# Tuning a nanobody against a lumazine-binding protein

Our target was a lumazine-binding protein from Bacteroidota, possibly a single domain of it.

Target sequence: MKTTKEDSLAITQALEDYYFKGIYEGDTDKLRKVLNPGTLLFADIKGQPYFKTLDQYLDGVANRQSPKDSGKPFKGTVISVEVINTIAVAKVHVKMYEFNYDELLSFHKIDNRWMMVNKMFTDVSE

Starting nanobody, numbered sequentially along the chain: QVQLQESGGGLVQPGGSLRLSCAASGTTVGENAMGWYRQAPGKERELVASISWLGTAGYAESVEGRFTISRDNVKNTLYLQMNSLKPEDTAMYYCRDRDTESWGQGTQVTVSS

Computed backbone of the complex, before any changes:
């Protein structure tokens, strides 16, 4: 129980400080601090299947205008974190531009650090 | 250039309280992950309290319920309110900007029985 609470807080802060802030700033170095090199990303965006490796995702982040530079609202929220020993899943909301993403993020504790290994997401805008 | 200046340490009786301050320049406390660490003689530096970019606070088990991390974005200052102090809280306390990986020089807290 204590370990689960500590792990949930560590994952939450990593999501806030590296994942959300990395997306907000368009900072791929910050994102790499929480995204494991083998991370895969899966989604369905406007009826189209989406699949990217981490490197493809980060190239996209690096080549787009960041939410911070755009001046448009950005909000990341951790909804829940469920930890089982050294694996976890987090549910988050990410609002950016016209998108409202619900995301299911899988984590593995690697070298005593919680690293994201899979991202599944979808746009839940109307 | 990032500078972090701690203050507010001192000698206090067990059960007493102190508030540590960390004044920052060259960085923005309200936009960064920030933390308080401590190091007792002969021991490794350990995380005491942290606050995320979005304000989520976390605490070491040994201080949970007794210490509170906070910040004042107008003064660009990080705080650690320490209540119900114990002799084992005696240490040098350091402010860290975890985004820039910068450290302050520390402020001593001594809890004498």
């Amino acid at each position: 129980m204590k370990t689960t609470k500590e792990d949930s807080l560590a994952i939450t802060q990593a999501l806030e400080d590296y994942y959300f802030k990395g997306i907000y700033e368009g900072d791929t170095d910050k994102l790499r601090k929480v995204l494991n090199p083998g991370t895969l990303l899966f989604a369905d965006i406007k009826g189209q299947p989406y699949f990217k490796t981490l490197d493809q995702y980060l190239d996209g982040v690096a080549n787009r205008q960041s939410p911070k530079d755009s001046g448009k609202p950005f909000k990341g929220t951790v909804i829940s974190v469920e930890v089982i020993n050294t694996i976890a899943v987090a549910k988050v909301h990410v609002k950016m531009y016209e998108f409202n993403y619900d995301e299911l993020l899988s984590f593995h504790k690697i070298d005593n650090r919680w690293m994201m290994v899979n991202k599944m997401f979808t746009d839940v805008s109307e | 250039q990032v500078q972090l200046q701690e203050s507010g340490g001192g000698l206090v009786q067990p059960g007493g309280s102190l508030r540590l301050s960390c004044a920052a320049s060259g960085t923005t406390v309200g936009e960064n992950a920030m933390g308080w660490y401590r190091q007792a003689p002969g021991k490794e530096r350990e995380l005491v309290a942290s606050i995320s970019w979005l304000g989520t606070a976390g605490y070491a088990e040994s201080v949970e319920g007794r210490f509170t991390i906070s910040r004042d974005n107008v003064k660009n200052t990080l705080y650690l309110q320490m209540n119900s102090l114990k002799p084992e809280d005696t240490a040098m306390y350091y402010c860290r900007d975890r985004d820039t990986e910068s450290w302050g020089q520390g402020t001593q807290v001594t809890v004498s029985s």

Every structure and outcome here was computed, and none was measured at the bench.

## CDR2 and its neighbours in CDR1

We began with two substitutions in the binder, tryptophan 53 to glutamate and leucine 54 to lysine. Next to the starting design, our incumbent, this mutant was predicted to bind far worse. Trp53 had rested against the target's Phe20, Lys21 and Tyr24, and Leu54 against its Glu16, but the mutant could not be placed reliably. A carboxylate was probably a poor substitute for a large ring on that aromatic patch.

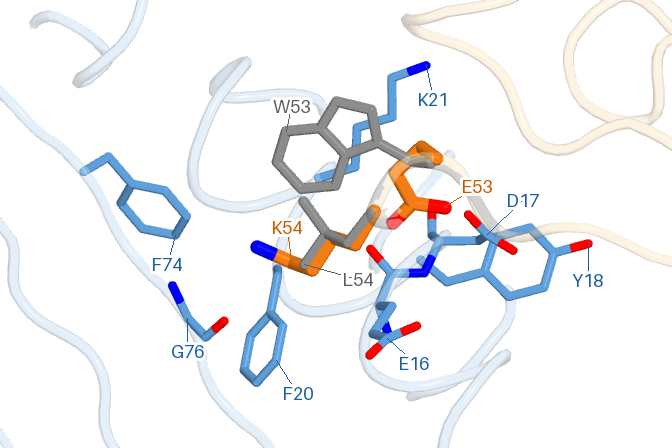
Tryptophan 53 to glutamate and leucine 54 to lysine, overlaid on the incumbent's pose, with old side chains gray, new ones orange, and target residues, including Glu16, Phe20 and Lys21, blue. Dashes in these pictures mark polar contacts in a single prediction; only those that persist from model to model count as bonds in the text.

The sequence containing asparagine 32 to arginine and leucine 54 to arginine was modelled as binding far more loosely. The binder's Asn32 had hydrogen-bonded to the target's Lys21, and now no dependable complex emerged. Arginine may have been repelled by that lysine, though losing Leu54 could also have mattered.

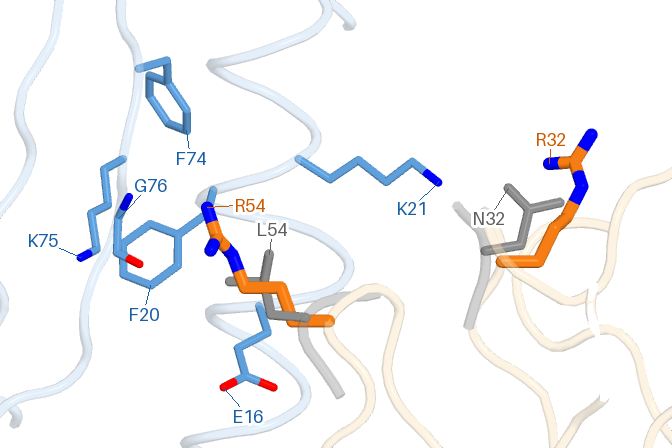
Asparagine 32 to arginine and leucine 54 to arginine, near the target's Glu16, Phe20 and Lys21.

The binder with alanine 33 to glycine and alanine 57 to threonine roughly matched the incumbent in predicted binding, and was not kept. Gly33 only grazed the target's Asp17, where alanine had packed, and Thr57 had no steady partner. Elsewhere, the binder's Leu47 settled against the target's Leu9, while packing on the target's Phe20 and Glu16 thinned. Gains and losses may have cancelled.

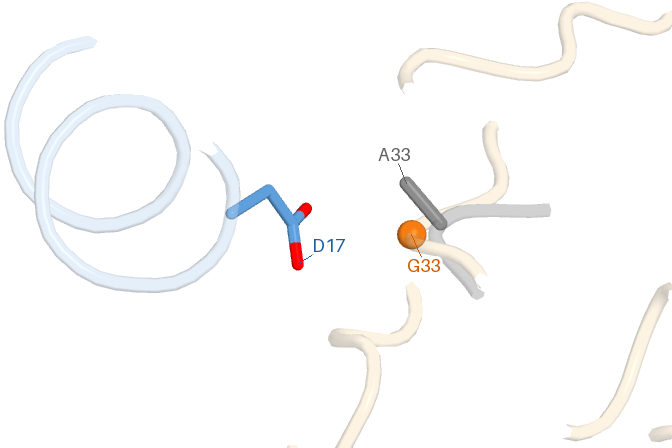
Alanine 33 to glycine, beside the target's Asp17.

Threonine 56 to serine with glycine 58 to threonine appeared to compromise predicted binding severely. Thr56 had packed against the target's Gln13, hydrogen-bonded to it through the backbone, and bonded to the target's Glu16 too. The mutant's position was uncertain. Serine kept the hydroxyl, so the trouble may have been the missing methyl, or a branched residue where Gly58 had only brushed the target.

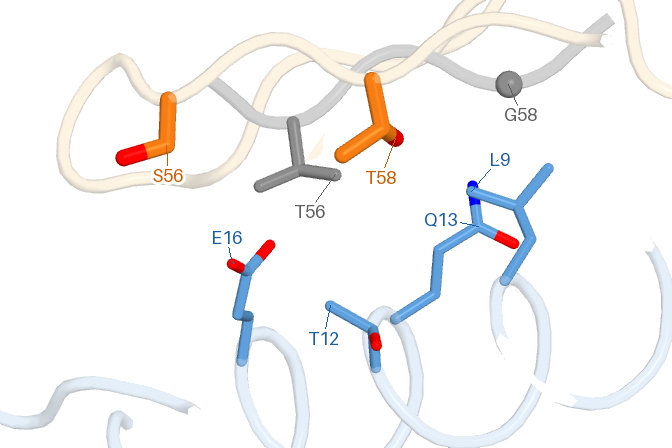
Threonine 56 to serine and glycine 58 to threonine, with the target's Leu9, Gln13 and Glu16.

If I had to sum up the prediction for serine 52 to arginine with threonine 56 to glutamate, it would be "much worse". Both original residues had hydrogen-bonded to the target's Glu16, and without them no convincing arrangement was found. I suspect arginine was too bulky despite its complementary charge, and that the new glutamate set one acid against another.

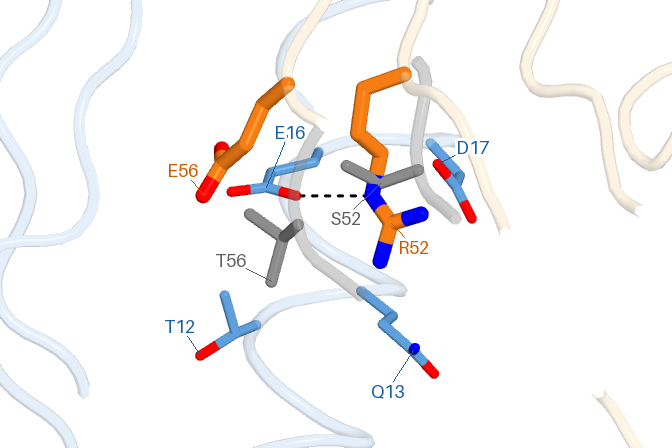
Serine 52 to arginine and threonine 56 to glutamate, around the target's Gln13, Glu16 and Asp17.

## Position 99 in CDR3 and the other loops

Next came leucine 54 to serine and aspartate 99 to glutamate. Beside the incumbent, this mutant was predicted to bind far worse. Ser54 traded packing on the target's Glu16 for a hydrogen bond. Glu99 kept the salt bridges to the target's Lys21 and Lys30, but came near its like-charged Glu25. Either change could have hurt, and a new salt bridge from the binder's Arg98 to the target's Asp17 apparently did not compensate.

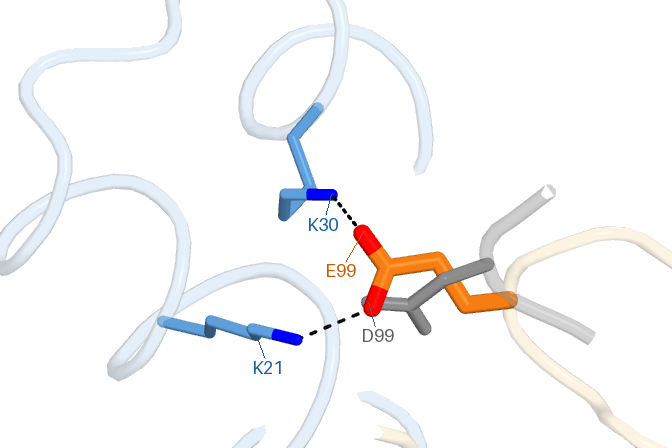
Aspartate 99 to glutamate, with the target's Lys21 and Lys30.

With glutamate 31 to arginine and aspartate 99 to lysine, the sequence was expected to bind much more loosely. Glu31's backbone had bonded to the target's Lys21, and Asp99 had paired with that lysine and its neighbour Lys30. The mutant found no settled position, plausibly because two acids had become bases beside positive charges.

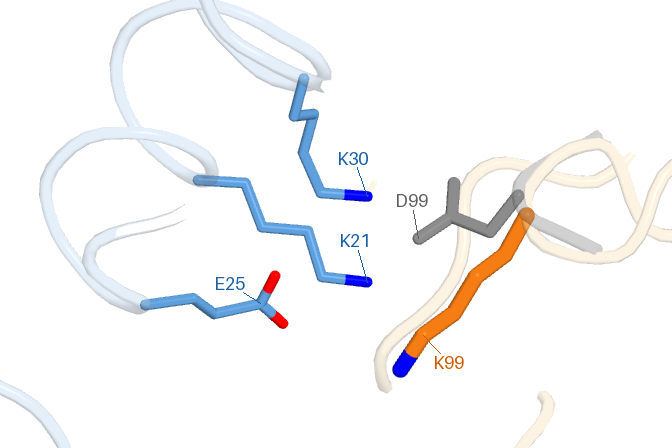
Aspartate 99 to lysine, overlaid on the incumbent's pose near the target's Lys21, Glu25 and Lys30.

The binder with leucine 54 to isoleucine and aspartate 99 to asparagine fell far short of the incumbent in the prediction. Its contacts could not be trusted. Both substitutions looked conservative, but asparagine lacked the charge behind Asp99's salt bridges, and isoleucine's branch near the backbone may have fitted less well against the target's Glu16.

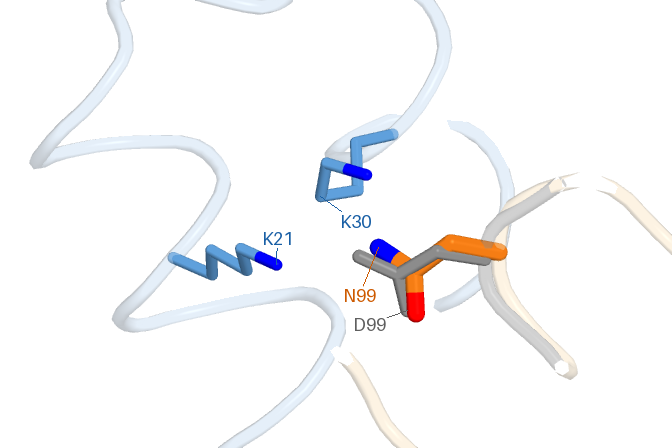
Aspartate 99 to asparagine, overlaid on the incumbent's pose beside the target's Lys21 and Lys30.

## Along the target's helix, from Gln13 to Tyr24

In the calculation, asparagine 32 to arginine with serine 52 to leucine appeared to weaken binding greatly. The original residues had hydrogen-bonded to the target's Lys21 and Glu16, respectively, and the mutant gave no reliable complex. Leucine offered bulk and no hydroxyl, which probably suited that polar spot poorly, although Arg32 had already featured in another large loss.

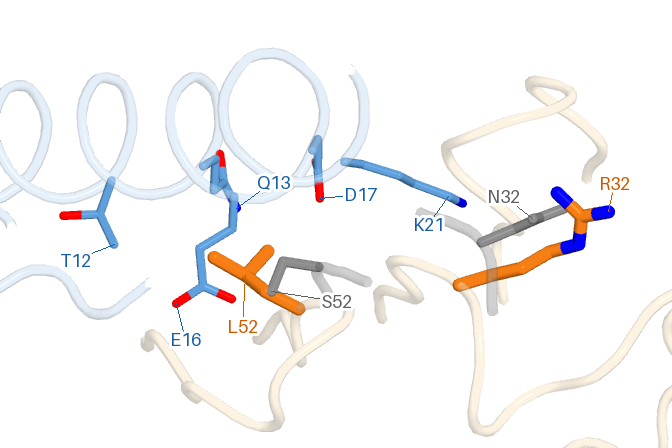
Serine 52 to leucine and asparagine 32 to arginine, with the target's Gln13, Glu16 and Lys21.

For tryptophan 53 to tyrosine with leucine 54 to lysine, my word for the prediction would be "worse", by a wide margin. Tyr53 kept the backbone hydrogen bond to the target's Asp17 and lay against its Glu16, Asp17 and Lys21, but no longer against Phe20 or Tyr24. Lys54 still packed on the target's Glu16 and added a bond to its Gly76 backbone. Those contacts seemingly could not replace the aromatic packing, though the lysine may have carried its own cost.

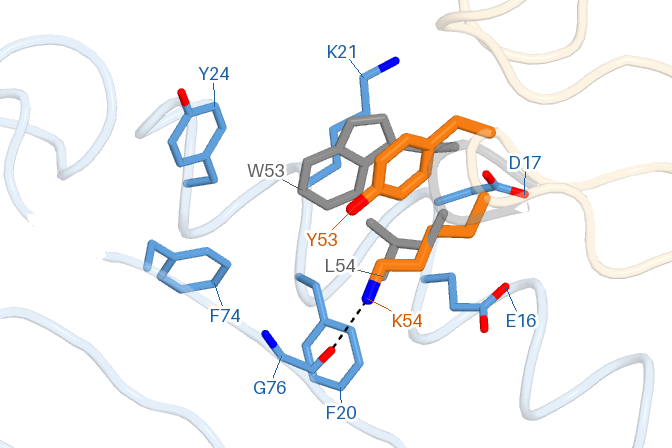
Tryptophan 53 to tyrosine and leucine 54 to lysine, with the target's Glu16, Phe20, Tyr24 and Gly76.

Next to the incumbent, the mutant with alanine 33 to glycine and alanine 57 to leucine was predicted to bind about equally well, so the incumbent stayed. Gly33 again gave up most contact with the target's Asp17, and Leu57 touched nothing consistently. The binder's Trp53 now packed on that aspartate and bonded to the backbone of the target's Glu16, perhaps offsetting a backbone bond lost by the binder's Thr56.

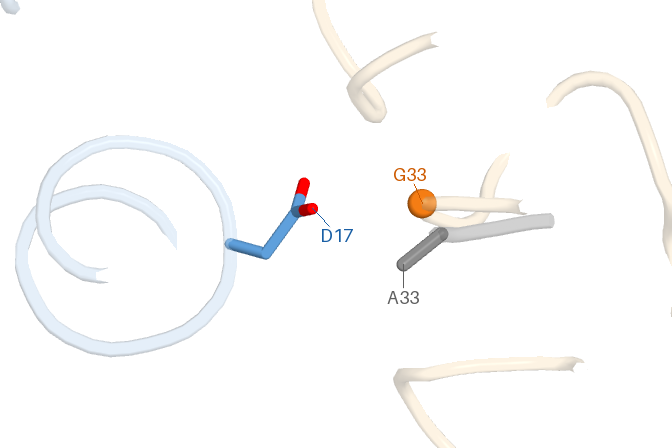
Alanine 33 to glycine, with the target's Asp17.

The sequence containing alanine 33 to serine and tryptophan 53 to phenylalanine was computed to bind far more loosely. No trustworthy placement remained. Phenylalanine, like tyrosine, may have been too small to span the target's Phe20, Lys21 and Tyr24, but I could not separate that from adding a hydroxyl where Ala33 had met the target's Asp17.

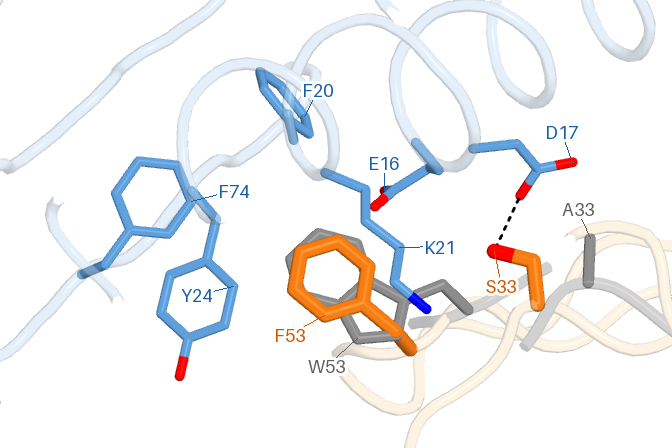
Tryptophan 53 to phenylalanine and alanine 33 to serine, near the target's Asp17, Phe20 and Tyr24.

## The target's lysines and the surface around Gln13

The binder with leucine 54 to isoleucine and aspartate 99 to leucine was predicted to underperform the incumbent badly. Its orientation on the target was unresolved. Leucine could not form Asp99's salt bridges with the target's Lys21 and Lys30, a likely cause, although both uncharged replacements at position 99 came with Ile54.

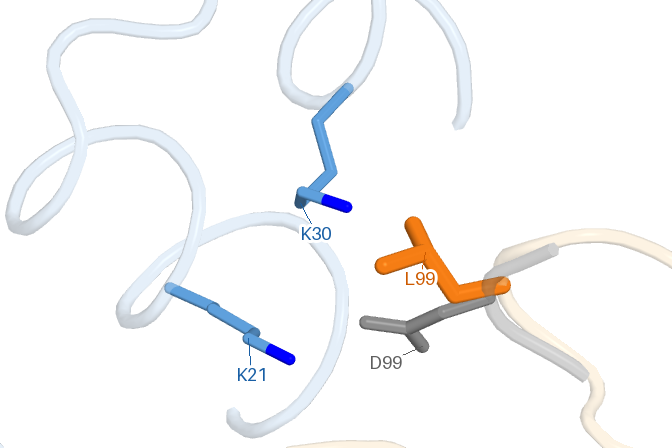
Aspartate 99 to leucine, overlaid on the incumbent's pose by the target's Lys21 and Lys30.

Serine 50 to valine with threonine 56 to alanine appeared to cut modelled binding sharply. Ser50 had hydrogen-bonded to the target's Gln13, and Thr56 to its Gln13 and Glu16. The mutant could not be positioned with confidence, suggesting that this polar stretch needed at least one of the two hydroxyls.

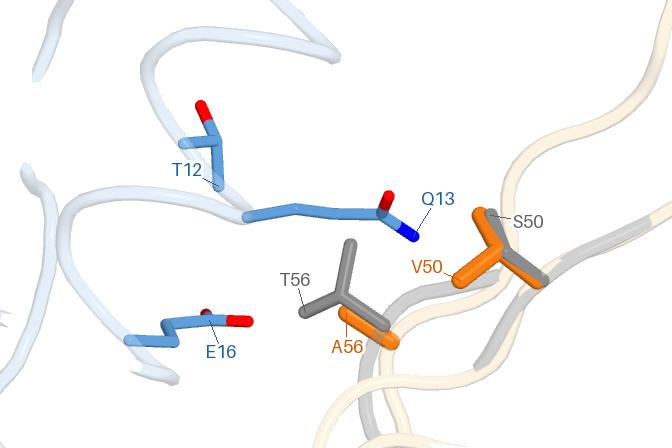
Threonine 56 to alanine and serine 50 to valine, overlaid on the incumbent's pose near the target's Thr12, Gln13 and Glu16.

Glutamate 31 to isoleucine with alanine 57 to leucine was predicted to be, in a word, worse. Ile31 kept the backbone bond to the target's Lys21, and Leu57 skimmed its Leu9 and Gln13 just as alanine had. The contacts did not explain the drop. Leu57 had been tolerated alongside Gly33, which pointed tentatively to position 31.

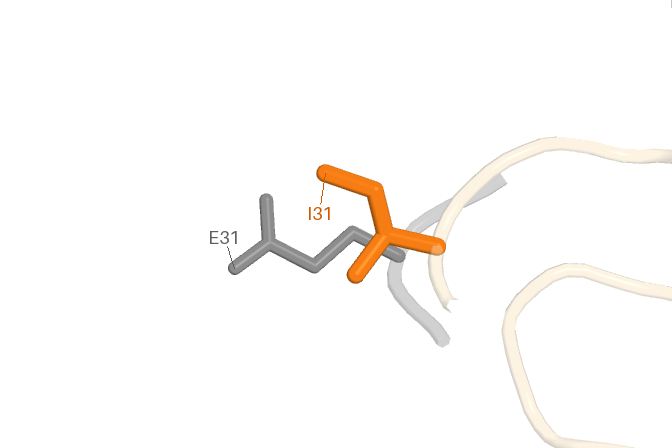
Glutamate 31 to isoleucine, with no target residue close enough to draw.

## Positions 57 and 58 and the surrounding loops

Then came threonine 28 to aspartate and glycine 58 to alanine. Against the incumbent, this mutant was predicted to bind better, and both substitutions were carried forward. Where Gly58 had only brushed the target's Gln13, Ala58 packed against its Leu9. Position 28 had no steady contact before or after. A methyl meeting a hydrophobic side chain was the natural explanation, but neither substitution was tested alone.

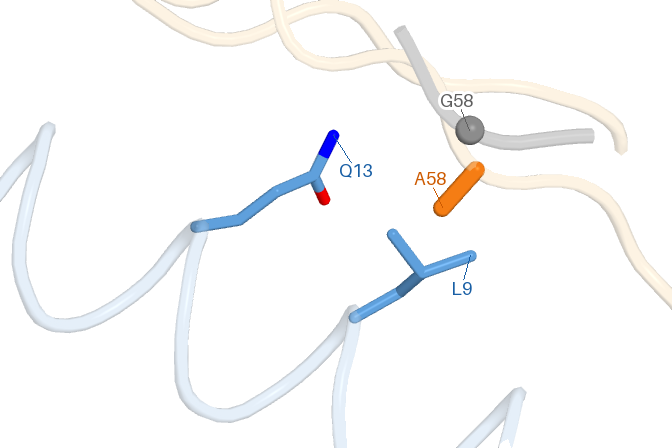
Glycine 58 to alanine, with the target's Leu9 and Gln13.

Built on that new incumbent, the sequence containing tryptophan 53 to aspartate and alanine 57 to tryptophan was expected to bind far more loosely. It yielded no credible complex. As in the first mutant, an acid replaced the ring that had covered the target's Phe20 and Tyr24. A tryptophan at lightly engaged position 57 apparently could not compensate, and may have added crowding.

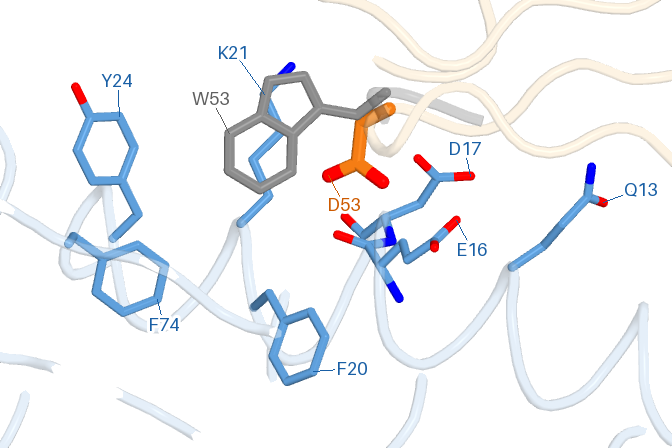
Tryptophan 53 to aspartate, overlaid on the incumbent's pose near the target's Asp17, Phe20, Lys21 and Tyr24.

The binder with alanine 33 to glycine and alanine 57 to leucine, now alongside Asp28 and Ala58, was predicted to outbind the incumbent, and replaced it. Gly33 kept only faint contact with the target's Asp17, and Leu57 still just skimmed its Leu9 and Gln13. The binder's Arg98, however, gained a salt bridge to that aspartate and a hydrogen bond to that glutamine, while its Asp99 drew near the target's Glu25. Removing the methyl at position 33 may have made room for Arg98, but only in this context, since the same pair had been neutral on the starting design.

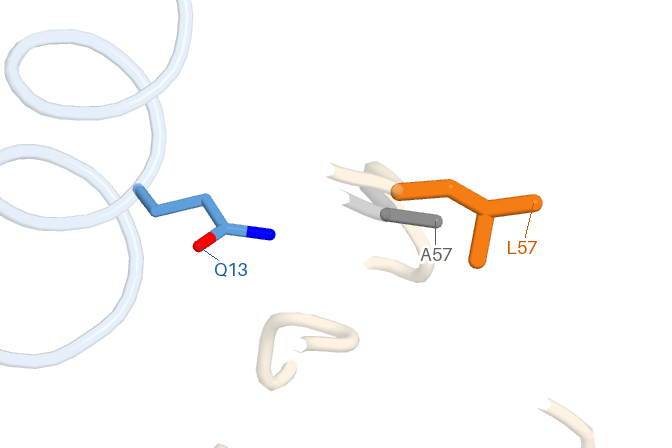
Alanine 57 to leucine, beside the target's Gln13.

## The whole interface

That mutant was the best overall, predicted to bind far better than the start, with a confidently modelled interface. It carried threonine 28 to aspartate, alanine 33 to glycine, alanine 57 to leucine and glycine 58 to alanine.

Final sequence: QVQLQESGGGLVQPGGSLRLSCAASGTDVGENGMGWYRQAPGKERELVASISWLGTLAYAESVEGRFTISRDNVKNTLYLQMNSLKPEDTAMYYCRDRDTESWGQGTQVTVSS

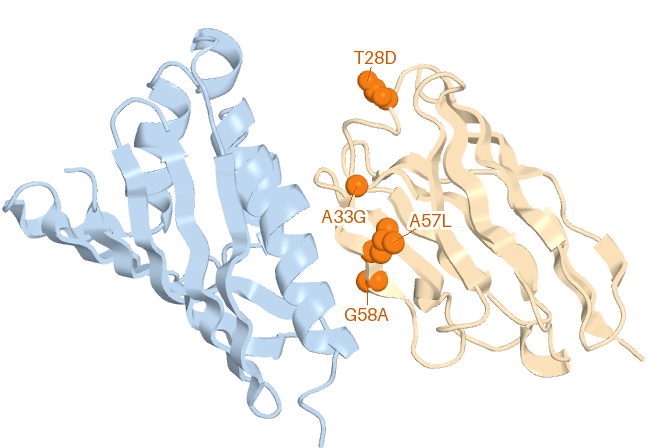
The final complex, with the target pale blue, the binder pale orange, and side chains that differ from the start as orange spheres.

So what did this target want? Substitutions always came in pairs, so preferences at single positions remained inferences. In CDR2, the predictions favored tryptophan at 53, across the target's Phe20, Lys21 and Tyr24, with leucine beside it at 54. They favored small hydroxyl residues at 50, 52 and 56 for the target's Gln13 and Glu16, and alanine at 58 against its Leu9.

Around the target's Lys21 and Lys30, they favored keeping the binder's Glu31, Asn32 and Asp99. The binder's Gly33 and Leu57 helped only with its Asp28 and Ala58 in place. Its Glu64, Arg98 and Glu101 formed salt bridges with the target's Lys5, Asp17 and Lys33, respectively, but were never varied.

The predictions argued against smaller rings or acids at 53, bulk at 52, stripping hydroxyls from CDR2, removing the charge at 99, and bringing positive charges toward the target's lysines. They favored leaving those central contacts intact and adjusting the residues around them.